The binder in this study covers a mostly hydrophobic patch on an iron-sulfur cluster assembly protein from Chloroflexota. The patch is formed by a loop rich in nonpolar residues, the start of the helix that follows it, and a helix near the end of the chain. Every structure and binding effect described here is a prediction from computer models, with nothing measured.

The target sequence: MTESTPEPEIRQVLAQVRHPEIANTLVDLGMLKDVVVEGNKVGITLLVPFVGIPIQVRDYIIDSLHQALTKVDASLEVEINIAEMSQDEIAKFIKMAQEGWLG

The starting design, an 87-residue helical minibinder: SVDFLFDILDKIMKSGANALENILKLLILIESMVKKGKVESKDDIKKVEDIIHRISRYIEENKLGKDEDLHLEVYRKRMKIMMLLAN

Here is the predicted structure of the unmutated complex.
């Protein structure tokens, strides 16, 4: 039945999305917050360590999230909001980034 | 101490001319200082972290990200410095 909630599938595909410059997933980096699934709407908060990340990095991540969600259901209405990390979130992010930095 | 770095940043921000290029030069200096062990105390580390966040807000507030290649280079340098400080 297409009316069953796809939320577990949504969360599973989002957990596989990787950073463009760090060999780690966005989830392991602590970059995905407040994932809300209501019907066909998916809300995501993308946490960043600095305000104003480069458009190339931002667009790559947003496109990757859209592509992952399209695999679940191409009709999903996706809203991605960007917010700053707290100091504790930055510390976790930096530690994970040290292990996988590609750039 | 690293207090003179705030003076350099203040001059860059007040001038506004070639701001991203001068920010990159400042970040290259900071990276060198960290690699040479000149930023070791908790106070100095916090001051460098503060400089990095001030740079980020200045870039955002003044819409300096239009030079996309230079903005990416500045971002990568900030990331490298933060990773060095966490060692």
């Amino acid at each position: 039945m297409t009316e069953s909630t796809p939320e577990p599938e949504i969360r599973q595909v989002l957990a596989q999305v990787r950073h463009p410059e760090i060999a780690n997933t966005l989830v392991d980096l602590g970059m995905l917050k407040d994932v809300v699934v209501e019907g066909n709407k998916v809300g995501i908060t993308l946490l960043v360590p600095f305000v104003g990340i480069p458009i190339q990095v931002r667009d790559y991540i947003i496109d990757s999230l859209h592509q992952a969600l399209t695999k679940v259901d191409a009709s999903l209405e996706v809203e991605i909001n960007i917010a700053e990390m707290s100091q504790d979130e930055i510390a976790k992010f930096i530690k994970m980034a040290q292990e996988g930095w590609l750039g | 101490s690293v207090d003179f770095l705030f003076d350099i940043l203040d001059k860059i921000m007040k001038s506004g001319a070639n701001a991203l290029e001068n920010i990159l030069k400042l970040l290259i200096l900071i990276e060198s200082m960290v690699k040479k062990g000149k930023v070791e105390s908790k106070d100095d580390i916090k001051k460098v972290e503060d400089i990095i966040h001030r740079i980020s807000r200045y870039i955002e507030e003044n819409k300096l990200g239009k030079d996309e290649d230079l903005h990416l280079e500045v971002y990568r340098k900030r990331m490298k410095i933060m990773m060095l400080l966490a060692n």

The binder's third helix lies beside the target's Phe50, Val51 and Gly52, while its fourth runs from the target's Gln56 across to Trp101. Each round makes replacements in the working design, the best binder predicted so far, and is judged against it.

What happens when E68N and Y75L are made together in the fourth helix?

Result: The pair is predicted to impair binding severely. Glu68 originally touches the target's Ile55 and makes a backbone hydrogen bond with Gln56, while Tyr75 lies against the target's Phe50, Ile53, Pro54 and Val57. The variant cannot be placed reliably, so its new contacts are unknown and neither replacement can be singled out.

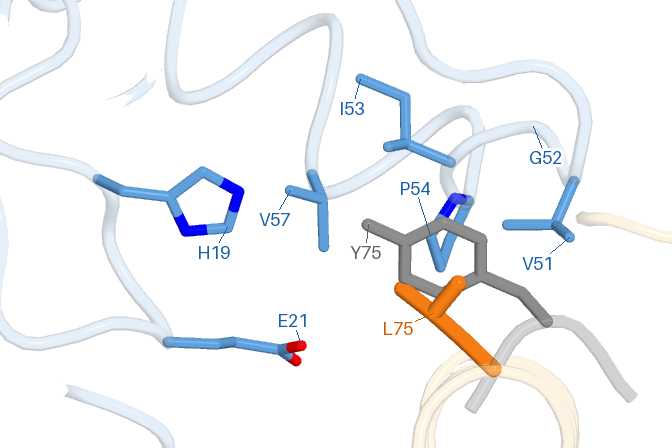
Y75L near the target's Ile53, Pro54 and Val57, with the old side chain gray, the new one orange and target residues blue. Only one of the repeated predictions is pictured each time, with dashes for its possible hydrogen bonds; the text goes by what most predictions agree on, which may be fewer bonds.

How do E60W in the third helix and H71I in the fourth fare?

Result: They are expected to hurt badly. Glu60 sits against the target's Val51 and Gly52, and His71 rests on the target's Pro54 while hydrogen bonding to the Gly52 backbone. Isoleucine's side chain cannot make that bond, and tryptophan adds considerable bulk. Either could matter, but there is no trustworthy model to tell.

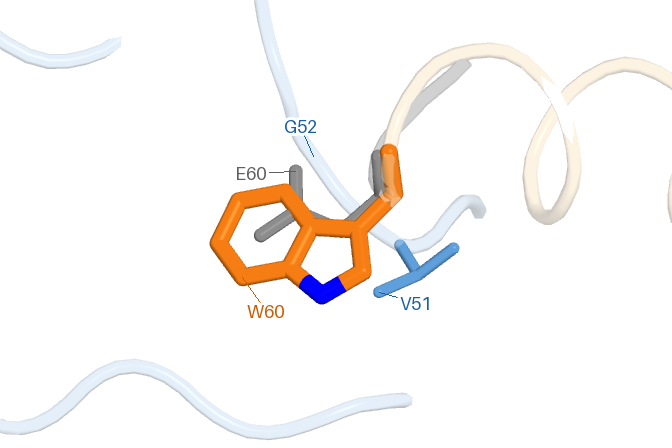
E60W beside the target's Val51 and Gly52.

What does R78L do in the fourth helix?

Result: Predicted binding is about the same. Arginine and leucine both touch the target's Phe50, so this contact apparently does not need a positive charge. Arg78 stays.

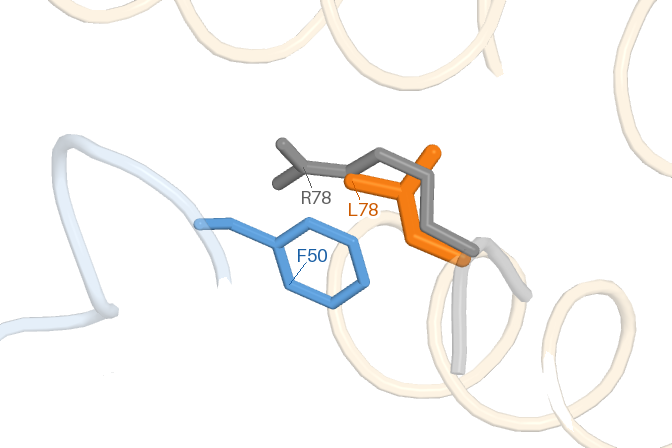
R78L next to the target's Phe50.

What about Y75M alone?

Result: This is a far poorer predicted binder, with no dependable placement on the target. Methionine is hydrophobic, but a thin, flexible chain is probably a weak substitute for the broad ring that spans the target's Phe50, Ile53, Pro54 and Val57.

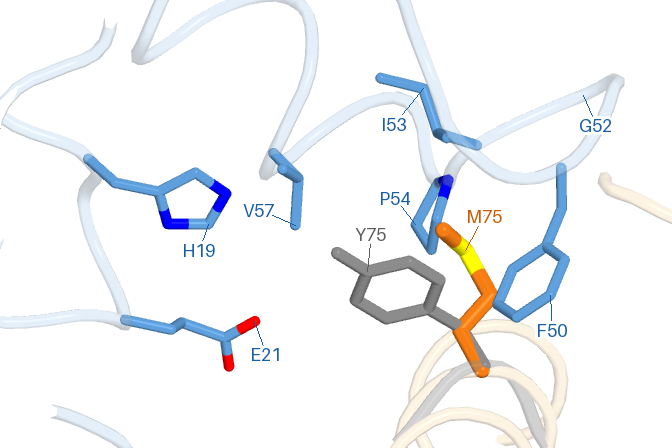
Y75M laid onto the earlier design's pose, near the target's Phe50, Ile53, Pro54 and Val57.

One helical turn along, what is the effect of M79W?

Result: It is predicted to destabilize the complex greatly. Met79 fits among the target's aromatic Phe50, Phe93 and Trp101. A rigid double ring may be too large for that space, although the variant's position is too uncertain to confirm a clash.

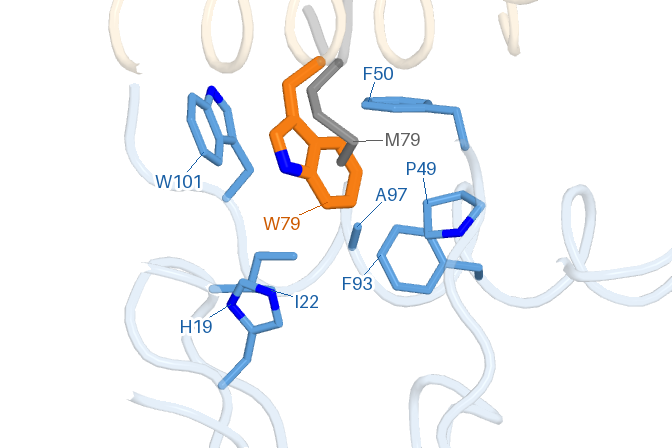
M79W among the target's Phe50, Phe93 and Trp101.

How does R76H change things in the same helix?

Result: The modelled interface improves. Arg76 forms a salt bridge with the target's Glu21, whereas histidine hydrogen bonds to Glu21 and also rests against the target's Trp101. Its compact ring seems to suit a spot where an acidic and an aromatic residue meet. R76H enters the working design.

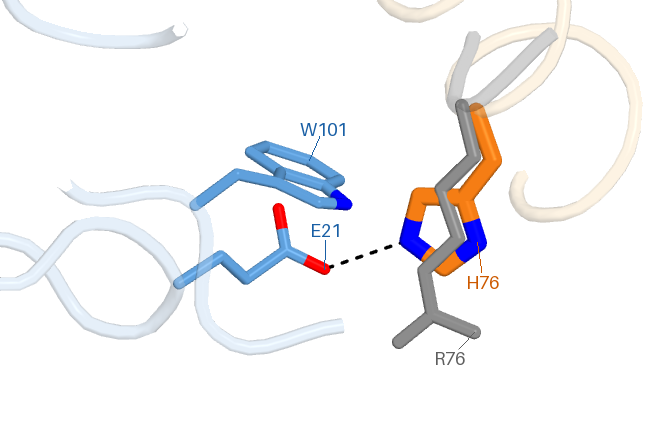
R76H with the target's Glu21 and Trp101.

What comes of pairing E60N with M82V, near the end of the fourth helix?

Result: The modelled interface deteriorates sharply. Asn60 keeps the target's Val51 and adds Gly52, but the shorter Val82 holds only the target's Ile94, where methionine also reaches Phe50. Elsewhere, the binder's Ile59 gains Gly52, its Glu68 loses Ile55, and its His71 loses both Pro54 and the bond to Gly52. This suggests a shift along the target's loop, which either replacement might cause.

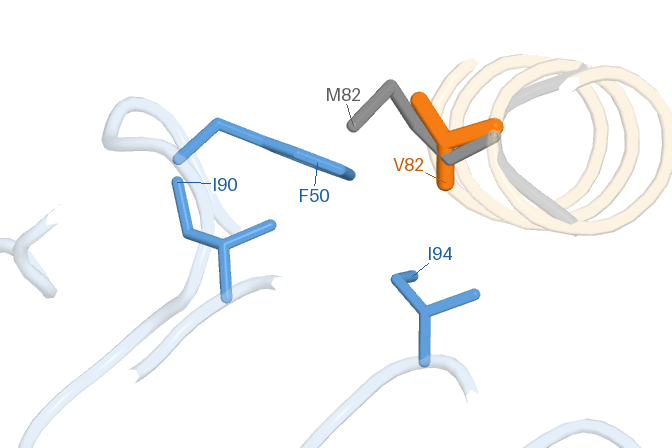
M82V near the target's Phe50, Ile90 and Ile94.

How does the small, polar side chain of Y75N fare?

Result: It is expected to hurt a great deal. Asparagine keeps the target's Pro54 but loses Phe50, Ile53 and Val57, and a new contact between the binder's His71 and Ile53 does not compensate. Together with Y75M, this suggests that the site needs the size and shape of the ring.

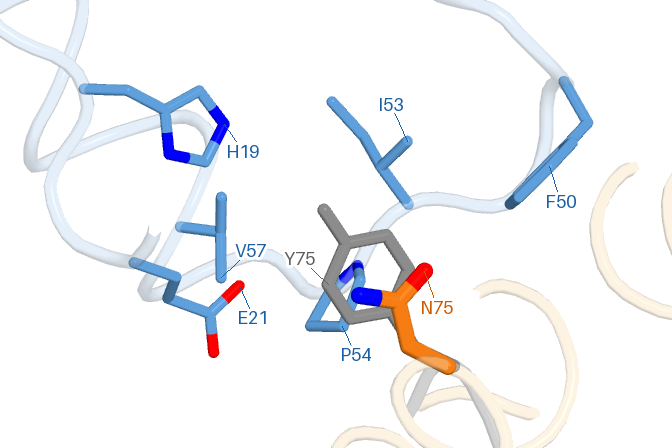
Y75N with the target's Phe50, Ile53, Pro54 and Val57.

What does an aromatic ring do in M82F?

Result: The variant is a poorer predicted binder. Phenylalanine touches the target's Phe50 and Ile94, just as methionine does. The binder's Glu60 gains Gly52 and its Met83 gains Ile94, while its Glu68 loses Ile55. The stiffer side chain may nudge the helix, but the contacts give no clear explanation.

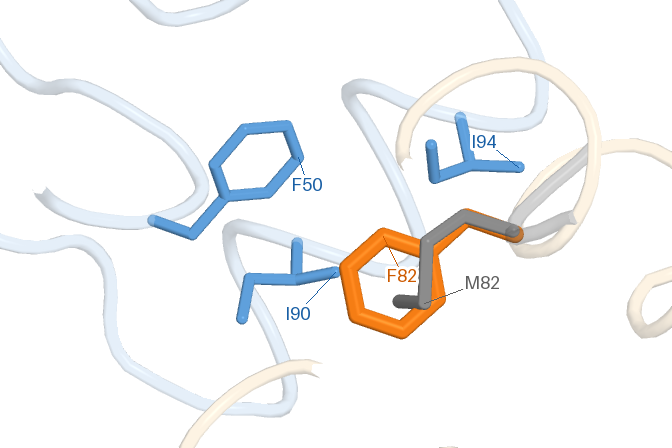
M82F near the target's Phe50, Ile90 and Ile94.

What follows from M13E in the first helix and R57E in the third?

Result: Together they are predicted to improve binding. Position 13 has no consistent contact with the target before or after. Arg57, salt-bridged to the target's Glu84 in the starting model, only grazes Val51 in the working design, as does Glu57. The contacts do not explain the gain, and neither replacement can take the credit alone. Both are carried forward.

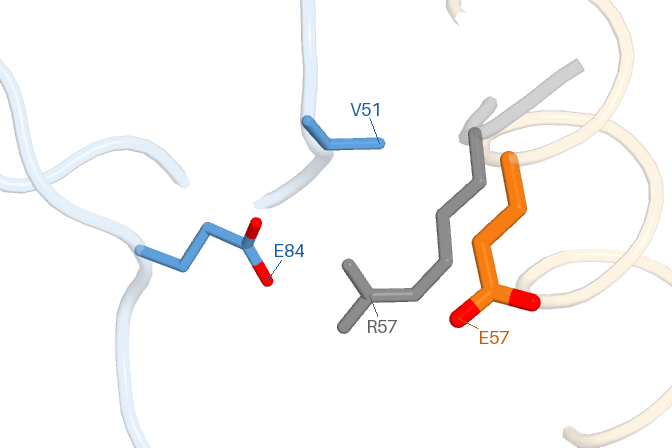
R57E with the target's Val51 and Glu84.

What does E68N do on its own?

Result: It is predicted to impair binding. Asparagine retains the backbone hydrogen bond with the target's Gln56, but now leans on Gln56 instead of Ile55. Glutamate's longer chain may be what lets it reach the isoleucine.

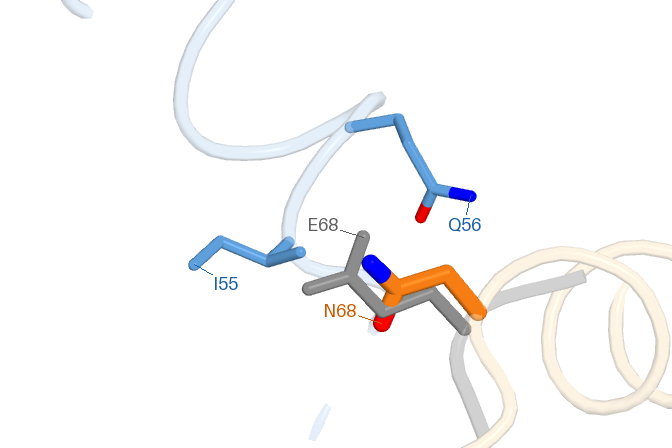
E68N beside the target's Ile55 and Gln56.

Does reversing a third-helix charge with R54E matter?

Result: Predicted binding is essentially unchanged. Neither side chain makes lasting contact with the target, which fits the lack of effect. The working design keeps Arg54.

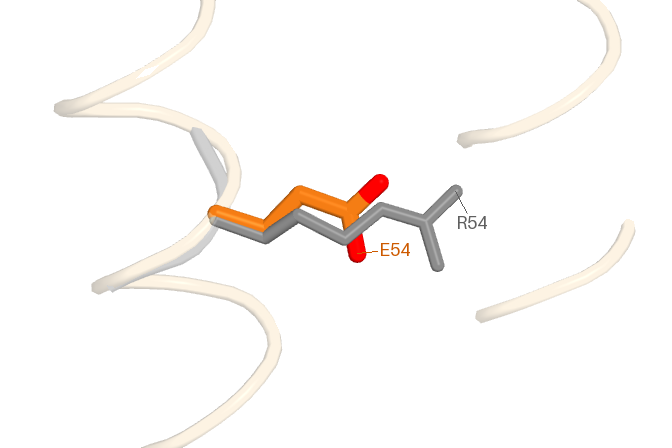
R54E, with no target residue close enough to be drawn.

What happens when E68S is combined with H76R?

Result: The combination is predicted to destabilize the complex substantially. Ser68 keeps the backbone bond with the target's Gln56 but loses Ile55. Arg76 restores the salt bridge to the target's Glu21 and gives up Trp101. Both changes echo losses or reverse gains seen earlier, though their shares cannot be separated here.

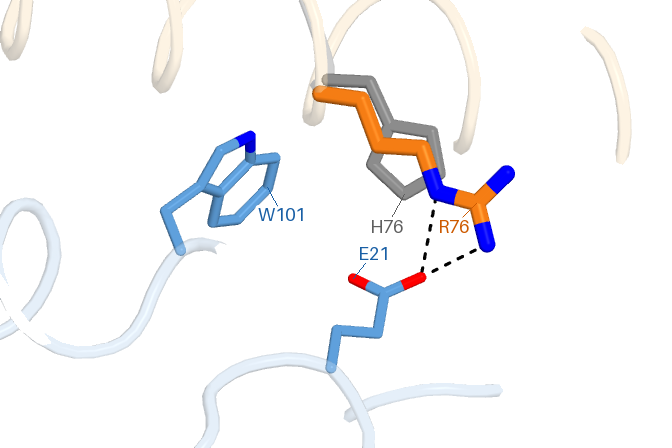
H76R with the target's Glu21 and Trp101.

How does the smaller side chain of M79V perform?

Result: The modelled interface deteriorates markedly. Met79 now touches the target's Phe50, Phe93, Ile94 and Trp101, and valine reaches only Phe50 and Trp101. With tryptophan also faring badly, the pocket appears to favor a side chain that is long but slender.

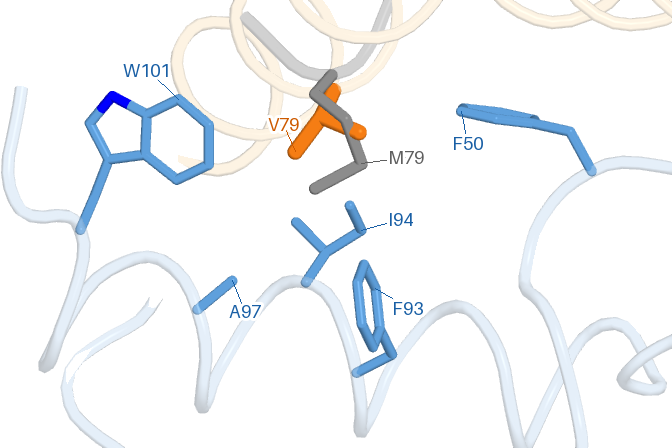
M79V among the target's Phe50, Phe93, Ile94 and Trp101.

What do E68V and L72F, a helical turn apart, do together?

Result: They make a much poorer predicted binder. Val68 touches the target's Gln56 but loses both the backbone bond and Ile55. Phe72 keeps leucine's contact with the target's Pro54 and trades Gln56 for Val57. The lost bond may contribute, but L72F is not tested alone, so its part is unknown.

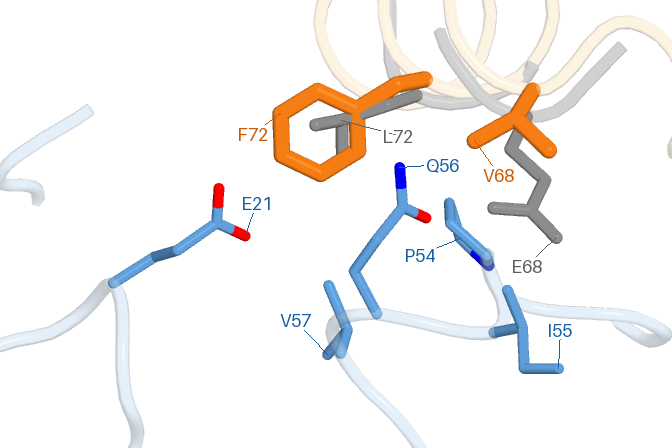
L72F and E68V near the target's Pro54, Ile55, Gln56 and Val57.

What is the effect of a neutral, polar side chain in R78Q?

Result: It is expected to help. Glutamine touches the target's Phe50 as arginine does, and the binder's His53 now meets that ring too. Leucine made no difference in an earlier working design, so removing the charge seems an incomplete explanation. Glutamine may let the neighboring helix settle closer to Phe50. R78Q joins the working design.

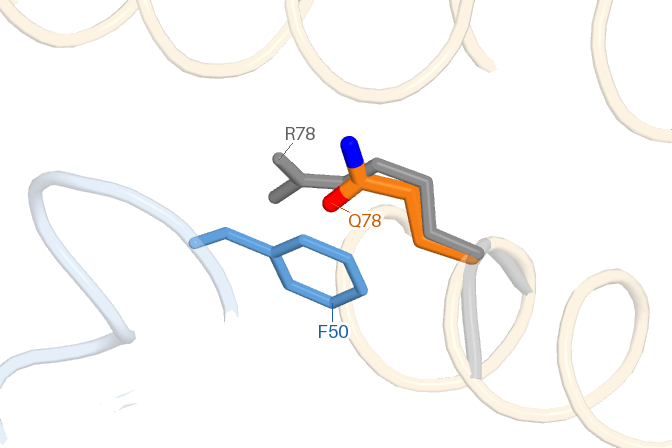
R78Q next to the target's Phe50.

And what does E60M do in the third helix?

Result: The modelled interface is neither better nor worse. Methionine touches the target's Val51 just as glutamate does, so a more hydrophobic side chain brings no evident benefit. Glu60 remains.

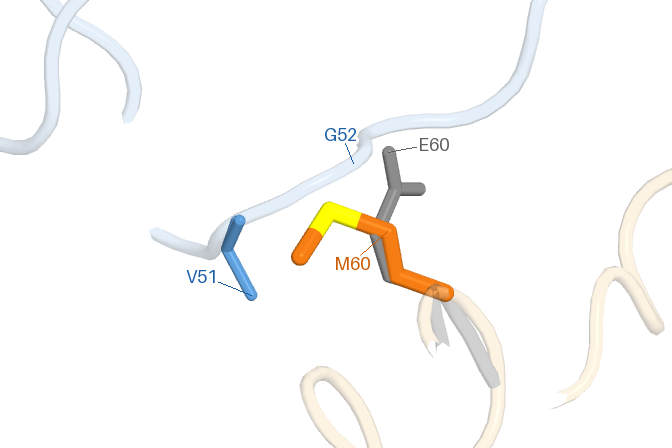
E60M beside the target's Val51 and Gly52.

The best design overall carries M13E, R57E, R76H and R78Q. It is a far better predicted binder than the start, and its interface is modelled with confidence.

Its sequence: SVDFLFDILDKIEKSGANALENILKLLILIESMVKKGKVESKDDIKKVEDIIHRISEYIEENKLGKDEDLHLEVYHKQMKIMMLLAN

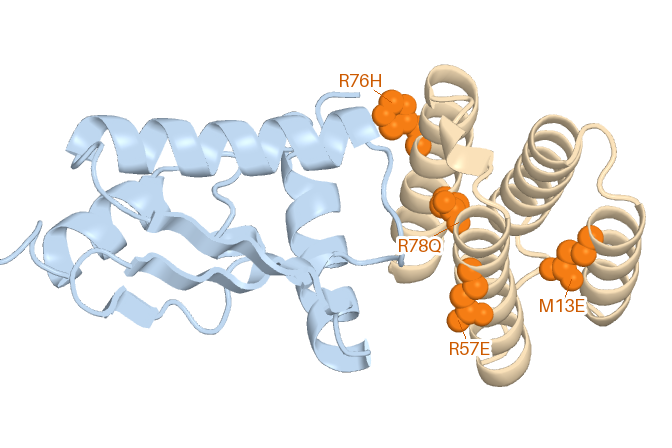
The final complex, with the target pale blue, the binder pale orange and side chains that differ from the start shown as orange spheres.

For this target, the predictions favor a closely fitted hydrophobic center on the binder's fourth helix. They favor tyrosine at position 75, spread over the target's loop, and flexible methionines at 79 and 82, reaching between the target's Phe50 and Ile94. The binder's Leu72 covers the target's Pro54, and its Met83 and Asn87 hydrogen bond with Gln98, though none of these is tested alone.

Around that center, the models prefer polar side chains that also make close surface contact: glutamate at 68 for the target's Ile55 and Gln56, histidine at 76 for Glu21 and Trp101, and glutamine at 78 beside Phe50. The binder's His71, bonded to the target's Gly52 backbone, is present in every working design. Glutamates at 13 and 57 are favored as a pair for unclear reasons, while positions 54 and 60 tolerate R54E and E60M.

The predictions argue against removing the ring at 75, shortening 68, shrinking 79, or putting a bulky aromatic at 79 or 82. They also caution against assuming that a salt bridge is the best option, since histidine at 76 is predicted to do better than the arginine that forms one.